# Antibody Fv variants against a Sordariomycetes CFEM domain-containing protein

Target sequence: MQFKTVLVALVAAVASAQDISKIPICAISCFLNNTSGTGCSSVFDFKCLCGNAPYFGRVQACATTACSAADQAKTLAWAKGTCSSVGVPLPE

Starting Fv: VH: QVQLVQSGAEVKKPGASVKVSCKAFGYTFKYLYIHWVRQAPGQGLEWVGWIAIKNGKTRYAQKFQGRVTMTRDTSISTAYMELSRLRSDDTAVYYCARAYLIQIRILFSWGQGTMVTVSS VL: DIQMTQSPSSVSASVGDRVTIACQASQYISKKLNWYQQRPGKAPQLLIYAADSLDSGVPSRFSGSGSGTDFTLTINSLQPEDFATYYCQQSYSNPVTFGGGTKLEIK

The two are predicted to dock like this:
């Protein structure tokens, strides 16, 4: 499992998991426009946002129409790494 | 499909001012930074500055400090750049370009450009 | 201010050729380097951001690499629509700065 796909890129890219310059551009509006009803104070408050499963469901649905399959995978990897790094990991 | 539409060409005399508009289409205007970049005929790209749409905060290149003002009107999704005390070397195509507030210097979409000609 | 130096300033090539364009920053910029294509008479268009990420819809024959101060744009198997001017741009700090451009011409 540890191989190339999720992984190592997650571990190495998790060294940069909070690197917002690596979020696919097609997905950025998905993160920004779906914060209604989360109760979180900003669009960067991932410690709060990562605890909101409906928010990530809306982001995922948005990314499905806005991004290629490859960029959807990058977006999910970025989100998982970021939520792990703030101590509120996304469910598998 | 063009997501930024700019106002039309302008001809001005030295010493005048010009105000160029940039209308954004779509649903993310409040989370944008609008950059202005100019290109003199046959030359490269020169950054003028940006405006953060959410709060109106601006940053200008030092060369333009004191002569440029960037504003926005969120009710019509429009950003503006006004350049005063024009001189002949201000003749250029002026582009607006957009970036998201979390990647504020990645200019992912550009307007069509506005030619500003300054001549006596 | 971070100066961006592009080389070459122009290059002649044929359809099908492989072309590499270099960009050097005057100081460390991590991977915060973008590439734009500008066809004659048109606005610039983003090709690559964060050194090596292709924007949506950009053909896979375009690729970027580099980190720190030295960056490259590579175009494999040139197509007629690729004849344009290419600009690098650092996204590390204000003021935003561009390279001087590389004009790619058909031979």
């Amino acid at each position: 499992m540890q191989f190339k796909t999720v992984l190592v890129a997650l571990v190495a890219a998790v060294a940069s998991a909070q690197d917002i310059s690596k979020i696919p551009i097609c997905a950025i509006s998905c993160f920004l426009n779906n914060t209604s009803g989360t109760g979180c104070s900003s669009v960067f408050d991932f410690k709060c946002l990562c605890g909101n499963a409906p928010y990530f469901g809306r982001v995922q649905a948005c990314a499905t129409t806005a991004c290629s399959a490859a960029d959807q995978a990058k977006t999910l990897a970025w989100a998982k790494g970021t939520c792990s790094s703030v101590g509120v990991p996304l469910p598998e | 499909q063009v997501q930024l539409v700019q106002s039309g060409a302008e001809v001005k005399k030295p010493g005048a001012s010009v105000k160029v508009s940039c209308k954004a289409f779509g649903y993310t205007f409040k989370y944008l930074y609008i950059h202005w970049v100019r290109q003199a005929p046959g030359q490269g790209l020169e950054w003028v500055g940006w405006i953060a749409i959410k709060n109106g905060k601006t940053r200008y290149a030092q060369k333009f400090q004191g002569r440029v003002t960037m504003t926005r009107d969120t009710s019509i999704s429009t950003a503006y750049m006004e350049l005063s005390r024009l001189r002949s070397d201000d003749t250029a195509v002026y582009y607006c370009a957009r970036a998201y507030l979390i990647q504020i210097r990645i200019l992912f979409s550009w307007g069509q450009g506005t030619m500003v000609t300054v001549s006596s | 201010d971070i100066q961006m130096t592009q080389s070459p300033s122009s290059v002649s090539a044929s359809v099908g050729d492989r072309v590499t364009i270099a960009c050097q920053a005057s100081q460390y910029i991590s991977k915060k380097l973008n590439w734009y294509q500008q066809r004659p008479g048109k606005a610039p268009q983003l090709l690559i951001y964060a050194a090596d990420s292709l924007d949506s819809g950009v053909p896979s024959r375009f690729s970027g690499s580099g980190s720190g101060t030295d960056f490259t744009l590579t175009i494999n198997s040139l197509q007629p629509e690729d004849f344009a001017t290419y600009y690098c741009q650092q996204s590390y700090s204000n003021p935003v700065t561009f390279g001087g451009g590389t004009k790619l011409e058909i031979k």

The site on this CFEM domain-containing protein is mostly helical. It runs from target Asp19 to Asn33 and also takes in Val43, Phe44, Phe46, Asp71 and Lys74. In the starting design, CDR-H3 lies against hydrophobic target residues Ile25, Ile28, Leu32 and Phe44, while VL meets target Lys22 and Ile25.

The structures and binding changes described here are computational predictions, not experimental observations. Binder residues carry a VH or VL label and are numbered sequentially along each chain. Each design is made from, and compared with, the best one so far, called the incumbent.

## 1. VL Ser53Asp

The VL Ser53Asp variant's affinity is estimated to be close to that of the starting design, which remains the incumbent. In CDR-L2, the serine only grazes target Lys22, whereas the aspartate forms salt bridges with target Lys22 and Lys74. VL Lys32 also gains a hydrogen bond to target Ser21. The charges are complementary, but the cost of stripping water from them may cancel the benefit.

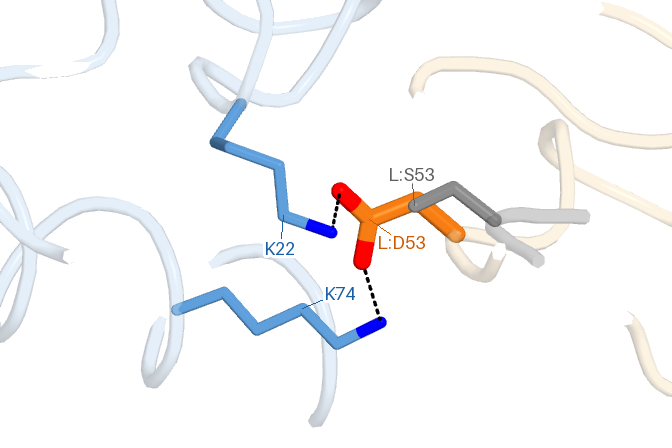
VL Ser53Asp beside target Lys22 and Lys74, with the old side chain in gray, the new one in orange and target residues in blue. Each close-up shows one of several predicted models, with close polar atoms joined by dashes; the text goes by what most predictions agree on, which may be fewer bonds.

## 2. VH Thr28Val

With VH Thr28Val, the design is predicted to be a looser binder than the incumbent. The CDR-H1 threonine rests against target Ser29, and the valine variant has no reliable pose. Valine is similar in size but has a methyl in place of the hydroxyl, which may suit this polar neighbor less well.

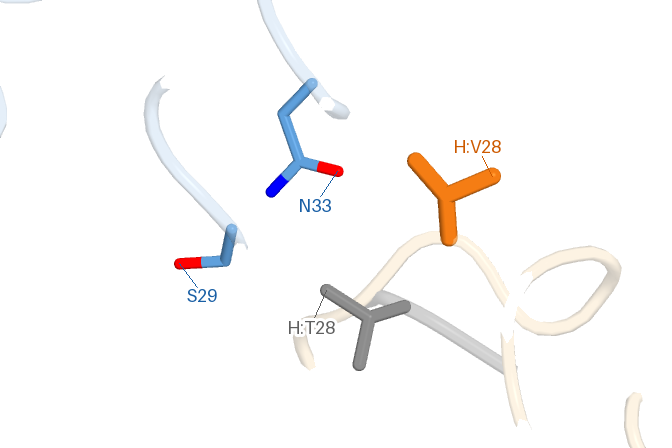
VH Thr28Val with target Ser29 and Asn33.

## 3. VH Ile102Tyr and VL Ser53Asp

As a result of VH Ile102Tyr and VL Ser53Asp, predicted affinity increases greatly. This design becomes the incumbent, and both mutations carry forward.

In CDR-H3, the isoleucine touches target Ile28 and Phe44. The tyrosine keeps these contacts, extends to target Ile20, Ile23, Leu32, Val43 and Phe46, and hydrogen bonds to the Val43 backbone. Nearby, VH Tyr100 gains contact with target Ile25, and VH Leu101 with target Leu32. VL Asp53 again pairs with target Lys22 and Lys74.

Since the VL mutation alone changes little, the tyrosine probably supplies most of the gain. Its ring appears to fill a hydrophobic pocket while its hydroxyl finds a polar partner.

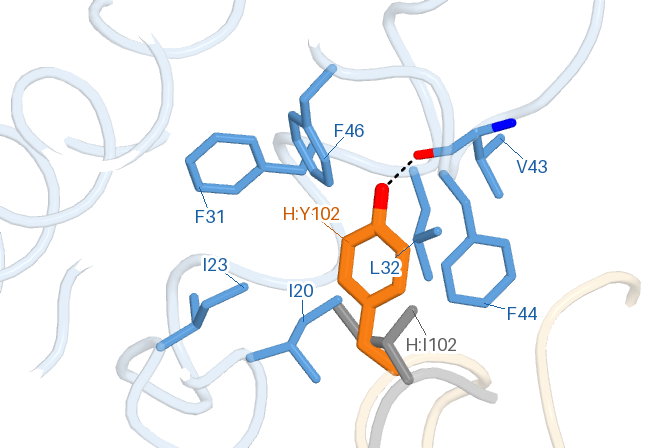
VH Ile102Tyr among target Ile20, Ile23, Phe31, Leu32, Val43, Phe44 and Phe46.

## 4. VL Tyr49Leu

VL Tyr49Leu sends computed binding sharply down relative to the incumbent. This framework tyrosine lies against target Ile25 and hydrogen bonds to its backbone. The variant cannot be placed with confidence, but leucine has neither the ring nor the hydroxyl, a plausible reason for the loss.

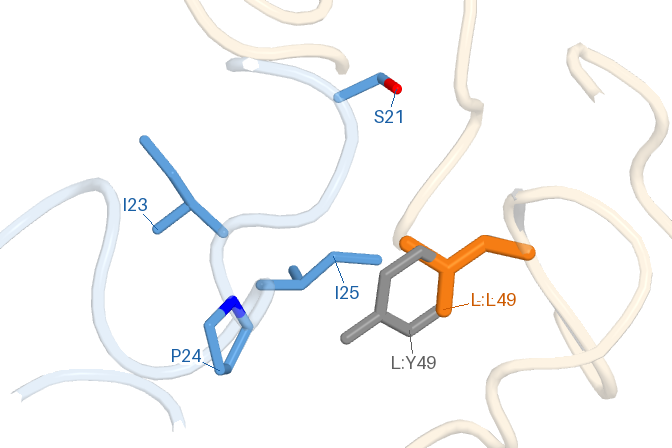
VL Tyr49Leu laid onto the incumbent's pose, with target Ser21, Ile23, Pro24 and Ile25.

## 5. VH Tyr102Trp

For this binder, VH Tyr102Trp is predicted to hinder binding severely. The tyrosine occupies the hydrophobic pocket and bonds to the backbone of target Val43, whereas tryptophan yields no dependable pose. Its larger ring system may not fit, and its NH is unlikely to reach where the hydroxyl does.

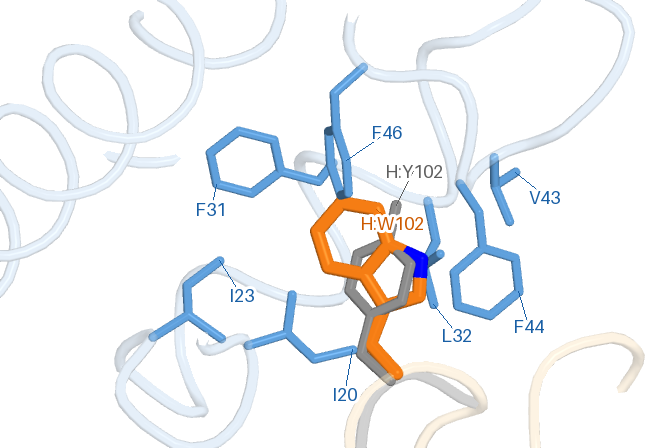
VH Tyr102Trp with target residues including Ile20, Leu32, Val43 and Phe46.

## 6. VH Gln103Thr

The VH Gln103Thr variant's affinity is estimated to be far lower than the incumbent's. The CDR-H3 glutamine hydrogen bonds to the target backbone at Ile20, Ser21 and Ile23, and packs against target Ser21 and Ile28. The variant's pose is uncertain, but threonine is probably too short to replace an amide that both donates and accepts hydrogen bonds at the end of a long side chain.

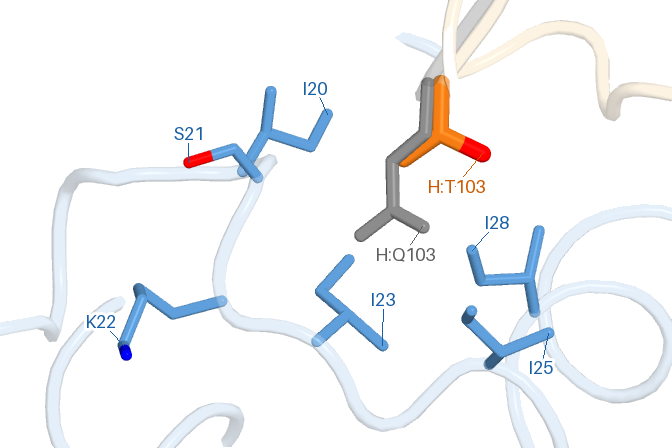
VH Gln103Thr laid onto the incumbent's pose, with target residues including Ile20, Ser21, Ile23 and Ile28.

## 7. VH Tyr27Leu

The design carrying VH Tyr27Leu is expected to bind about as tightly as the incumbent, and the mutation is not kept. The CDR-H1 tyrosine sits against target Ser29, while the leucine just brushes target Asn33. This suggests that the ring's contact contributes little.

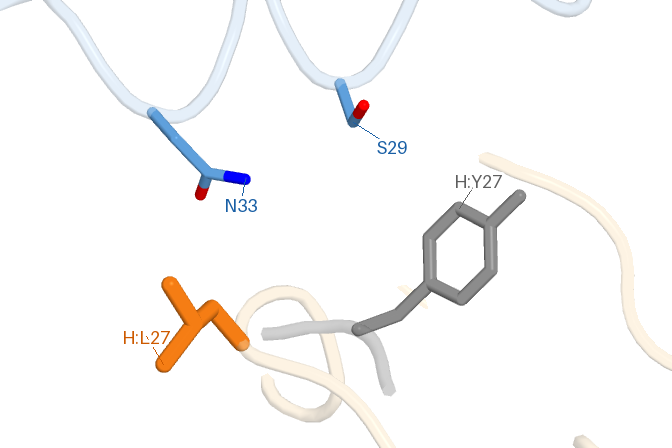
VH Tyr27Leu near target Ser29 and Asn33.

## 8. VH Lys57Glu and VH Tyr102Leu

With VH Lys57Glu and VH Tyr102Leu, predicted affinity decreases steeply, and no trustworthy pose emerges. VH Lys57, in CDR-H2, has no stable target contact, whereas VH Tyr102 fills the pocket. Leucine's shorter reach and missing hydroxyl are the likelier cause, although the charge reversal is not tested separately.

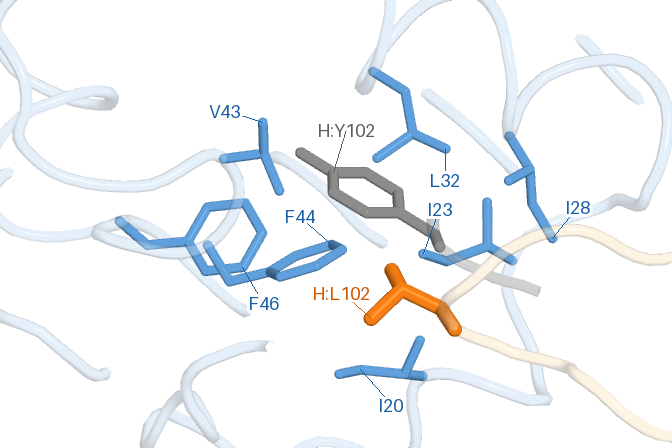
VH Tyr102Leu with target residues including Ile23, Ile28, Val43 and Phe44.

## 9. VL Ala50Gln and VL Asp52Lys

VL Ala50Gln and VL Asp52Lys take modelled binding far below the incumbent's. In CDR-L2, the alanine lightly touches target Ser21 and Lys22, and the aspartate forms a salt bridge with that lysine. The variant's placement is unresolved. Glutamine may crowd the interface and the new lysine may repel target Lys22, but their effects cannot be separated.

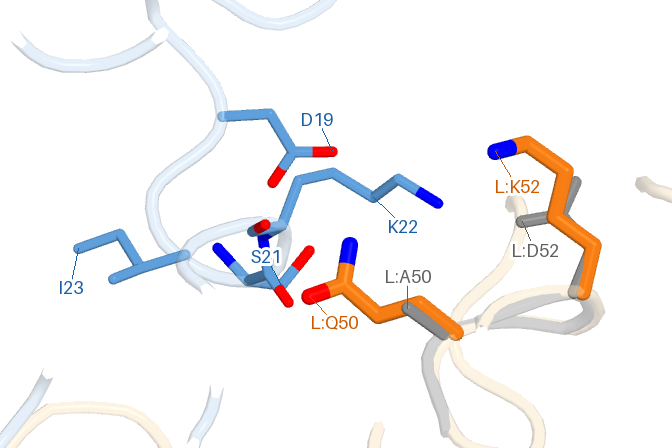
VL Ala50Gln and VL Asp52Lys laid onto the incumbent's pose, with target Asp19, Ser21, Lys22 and Ile23.

## 10. VH Tyr102Arg and VL Ala50Ile

Together, VH Tyr102Arg and VL Ala50Ile are predicted to hinder binding greatly. The Fv adopts a different pose, in which neither new residue keeps a consistent target contact. The tyrosine's pocket contacts are gone, as is the alanine's light touch on target Ser21 and Lys22. Burying arginine's charge would be costly, and isoleucine needs more room than alanine, so either could drive the shift.

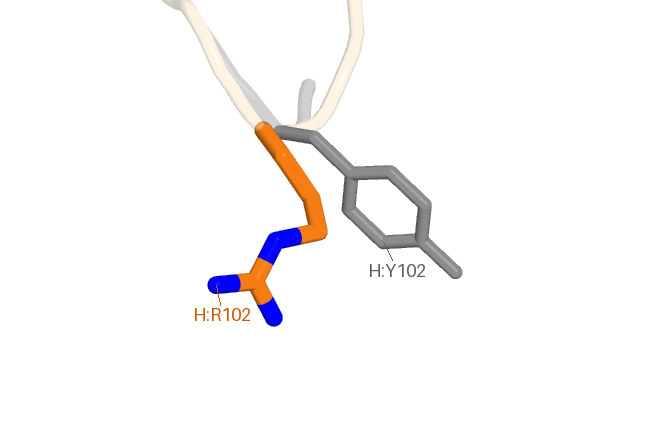
VH Tyr102Arg with the old binder laid onto the new pose, where no target residue is close enough to be drawn.

## 11. VH Leu101Phe

The VH Leu101Phe variant's affinity is estimated to be much lower than the incumbent's. This CDR-H3 leucine nestles against target Leu32 and Phe44, and the phenylalanine variant has no well-defined pose. Both side chains are hydrophobic, so the likely problem is the size or flat shape of the ring.

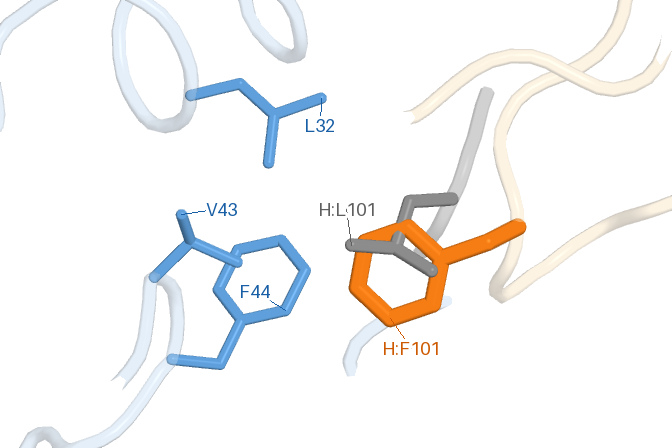
VH Leu101Phe beside target Leu32, Val43 and Phe44.

## 12. VL Lys31Asn

With VL Lys31Asn, the design is predicted to be a tighter binder than the incumbent and takes its place. The CDR-L1 lysine holds a positive charge close to target Lys22. Asparagine removes that charge and hydrogen bonds to target Asp19, while VL Lys32 gains packing against target Ser21. Relief of repulsion and the new contacts may both contribute.

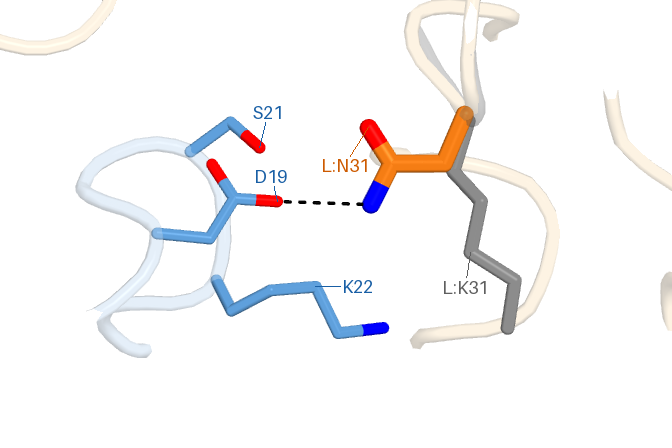
VL Lys31Asn with target Asp19, Ser21 and Lys22, the old binder laid onto the new pose.

## 13. VH Tyr102Phe and VH Phe108His

As a result of VH Tyr102Phe and VH Phe108His, computed affinity decreases sharply. Phenylalanine at VH 102 keeps most of the pocket contacts but loses target Ile28 and the hydrogen bond to target Val43. Further along CDR-H3, histidine touches target Ile25 as its predecessor does. VH Tyr100 loses contact with target Ile25 and Ser29. The missing hydroxyl is a reasonable explanation, but the histidine may also be responsible.

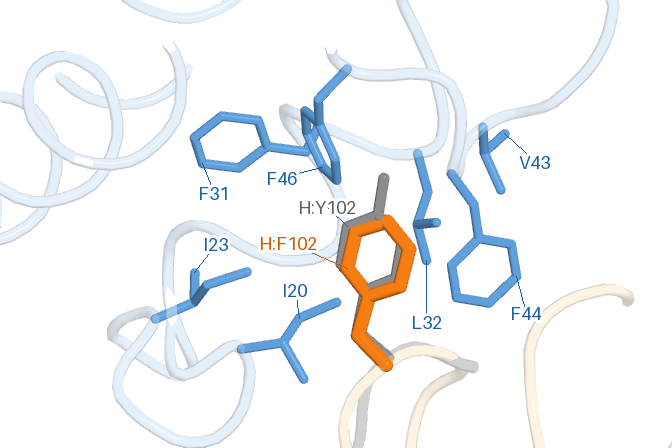
VH Tyr102Phe with target residues including Ile20, Leu32, Val43 and Phe44.

## 14. VH Phe108Asp

VH Phe108Asp moves predicted binding up, and this design becomes the incumbent. Aspartate contacts target Ile25, as the phenylalanine does. Meanwhile VH Tyr100 loses its packing against target Ile25, and VH Tyr102 against target Ile28. These contacts do not explain the gain.

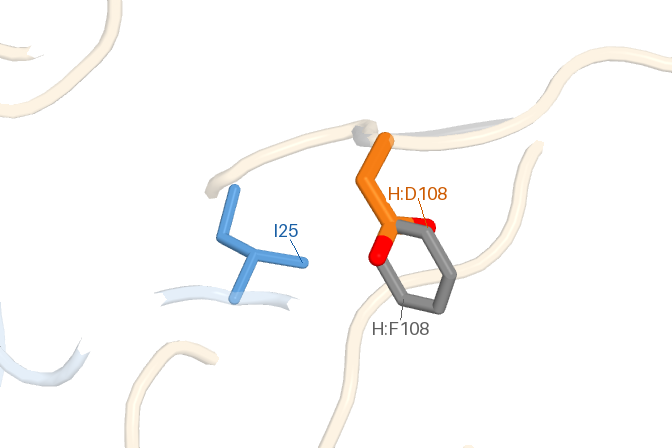
VH Phe108Asp next to target Ile25.

## 15. VH Thr28Tyr and VH Tyr102Val

For this binder, VH Thr28Tyr with VH Tyr102Val is expected to hinder binding strongly. At VH 28, glancing contacts with target Ser29 and Asn33 give way to packing against Asn33, and VL Ala50 gains contact with target Ser21. At VH 102, however, valine reaches only target Ile28 and Phe44, giving up the rest of the pocket and the backbone hydrogen bond. VH Leu101 also loses target Leu32. An underfilled pocket probably dominates, though neither mutation is tested alone.

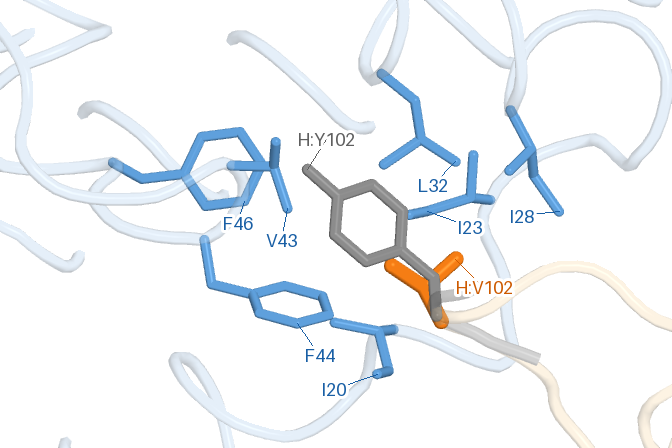
VH Tyr102Val with target residues including Ile20, Ile28, Val43 and Phe44.

## 16. VH Tyr27Asp and VL Lys32Gly

The affinity of the variant with VH Tyr27Asp and VL Lys32Gly is estimated to be far below the incumbent's. VH 27 stays marginal, trading a faint contact with target Asn33 for one with target Ser29. In CDR-L1, VL Lys32 forms a salt bridge with target Asp19 and both hydrogen bonds to and packs against target Ser21. Glycine keeps none of this and may loosen the loop. That is the more evident loss, although the aspartate could add to it.

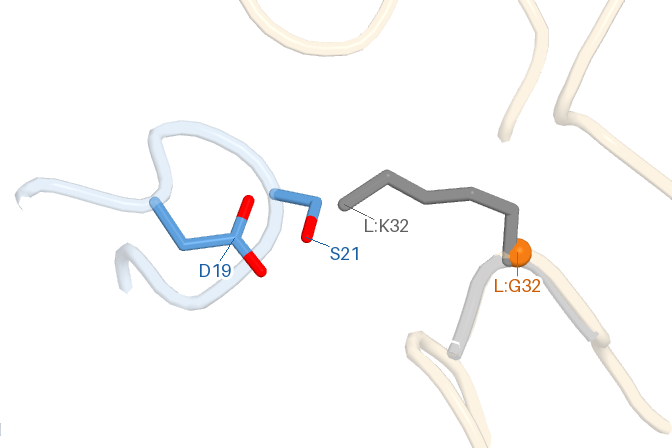
VL Lys32Gly with target Asp19 and Ser21.

## 17. VL Tyr49Leu and VL Ala50Gln

The design combining VL Tyr49Leu and VL Ala50Gln is predicted to be a much looser binder than the incumbent. The tyrosine holds target Ile25, and the alanine now sits against target Lys22, bonding to it through its own backbone. The variant gives no reliable pose to compare. VL Tyr49Leu alone is very costly in design 4 and could account for this result, so the glutamine's share is unknown.

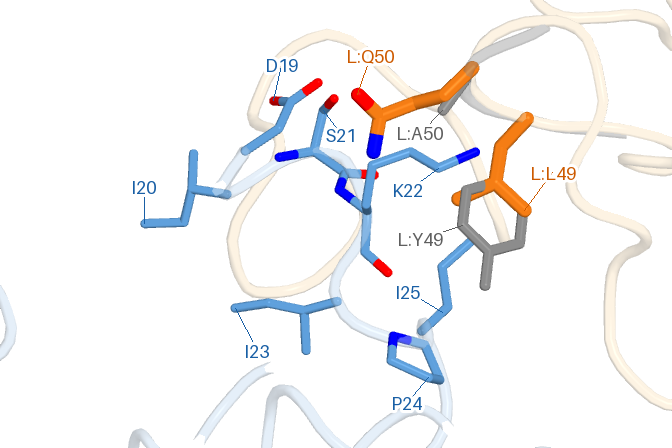
VL Tyr49Leu and VL Ala50Gln laid onto the incumbent's pose, with target Asp19 through Ile25.

## 18. VH Asp108Pro

As a result of VH Asp108Pro, modelled affinity decreases greatly. The aspartate lies against target Ile25, while the proline variant's position on the target is uncertain. Both phenylalanine and aspartate are accommodated here, so proline's constrained backbone and missing NH may be distorting CDR-H3.

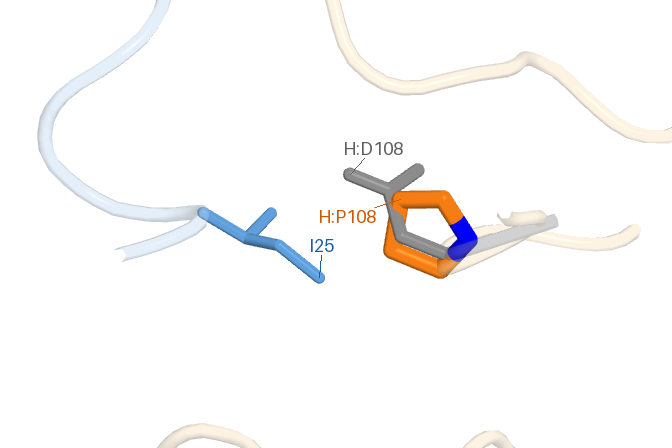
VH Asp108Pro laid onto the incumbent's pose, with target Ile25.

## The best design

Design 14 ranks highest in the series and is predicted to bind far better than the start. It carries VH Ile102Tyr, VH Phe108Asp, VL Lys31Asn and VL Ser53Asp.

Final Fv: VH: QVQLVQSGAEVKKPGASVKVSCKAFGYTFKYLYIHWVRQAPGQGLEWVGWIAIKNGKTRYAQKFQGRVTMTRDTSISTAYMELSRLRSDDTAVYYCARAYLYQIRILDSWGQGTMVTVSS VL: DIQMTQSPSSVSASVGDRVTIACQASQYISNKLNWYQQRPGKAPQLLIYAADDLDSGVPSRFSGSGSGTDFTLTINSLQPEDFATYYCQQSYSNPVTFGGGTKLEIK

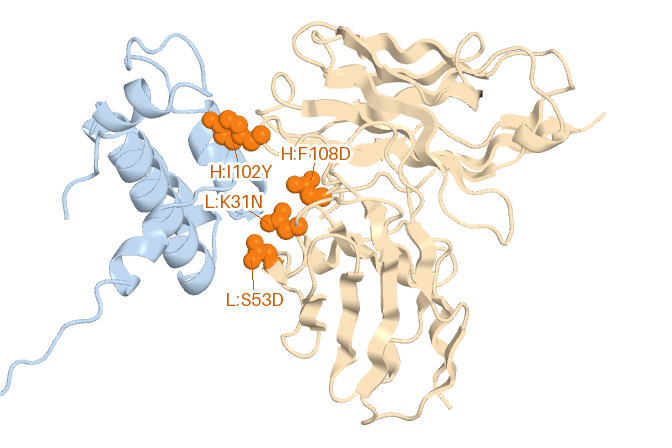
The whole final complex, with the target in pale blue, the binder in pale orange and side chains that differ from the start as orange spheres.

## What this target wants from a binder

In CDR-H3, the predictions favor tyrosine at VH 102, filling the pocket lined by target Ile20, Ile23, Leu32, Val43, Phe44 and Phe46 and bonding to the Val43 backbone. Tryptophan fares much worse there. So do designs with phenylalanine, leucine, valine or arginine, though each has a second mutation. On either side, the predictions prefer leucine to an aromatic ring at VH 101, and glutamine's long amide to threonine at VH 103.

Around target Ile25, they favor tyrosine at VL 49 and, for unclear reasons, aspartate at VH 108. Along target Asp19 to Lys22, they favor matched polar groups: neutral asparagine at VL 31 and, on the evidence of paired mutations, lysine at VL 32 and aspartate at VL 52, with a small alanine at VL 50. Aspartate at VL 53 adds salt bridges but little predicted affinity on its own. In CDR-H1, VH 27 accepts leucine, while VH 28 prefers threonine to valine.

The predictions argue against overfilling or underfilling the pocket, removing side chains that bond to the target backbone, placing positive charge beside target Lys22, and putting proline at VH 108.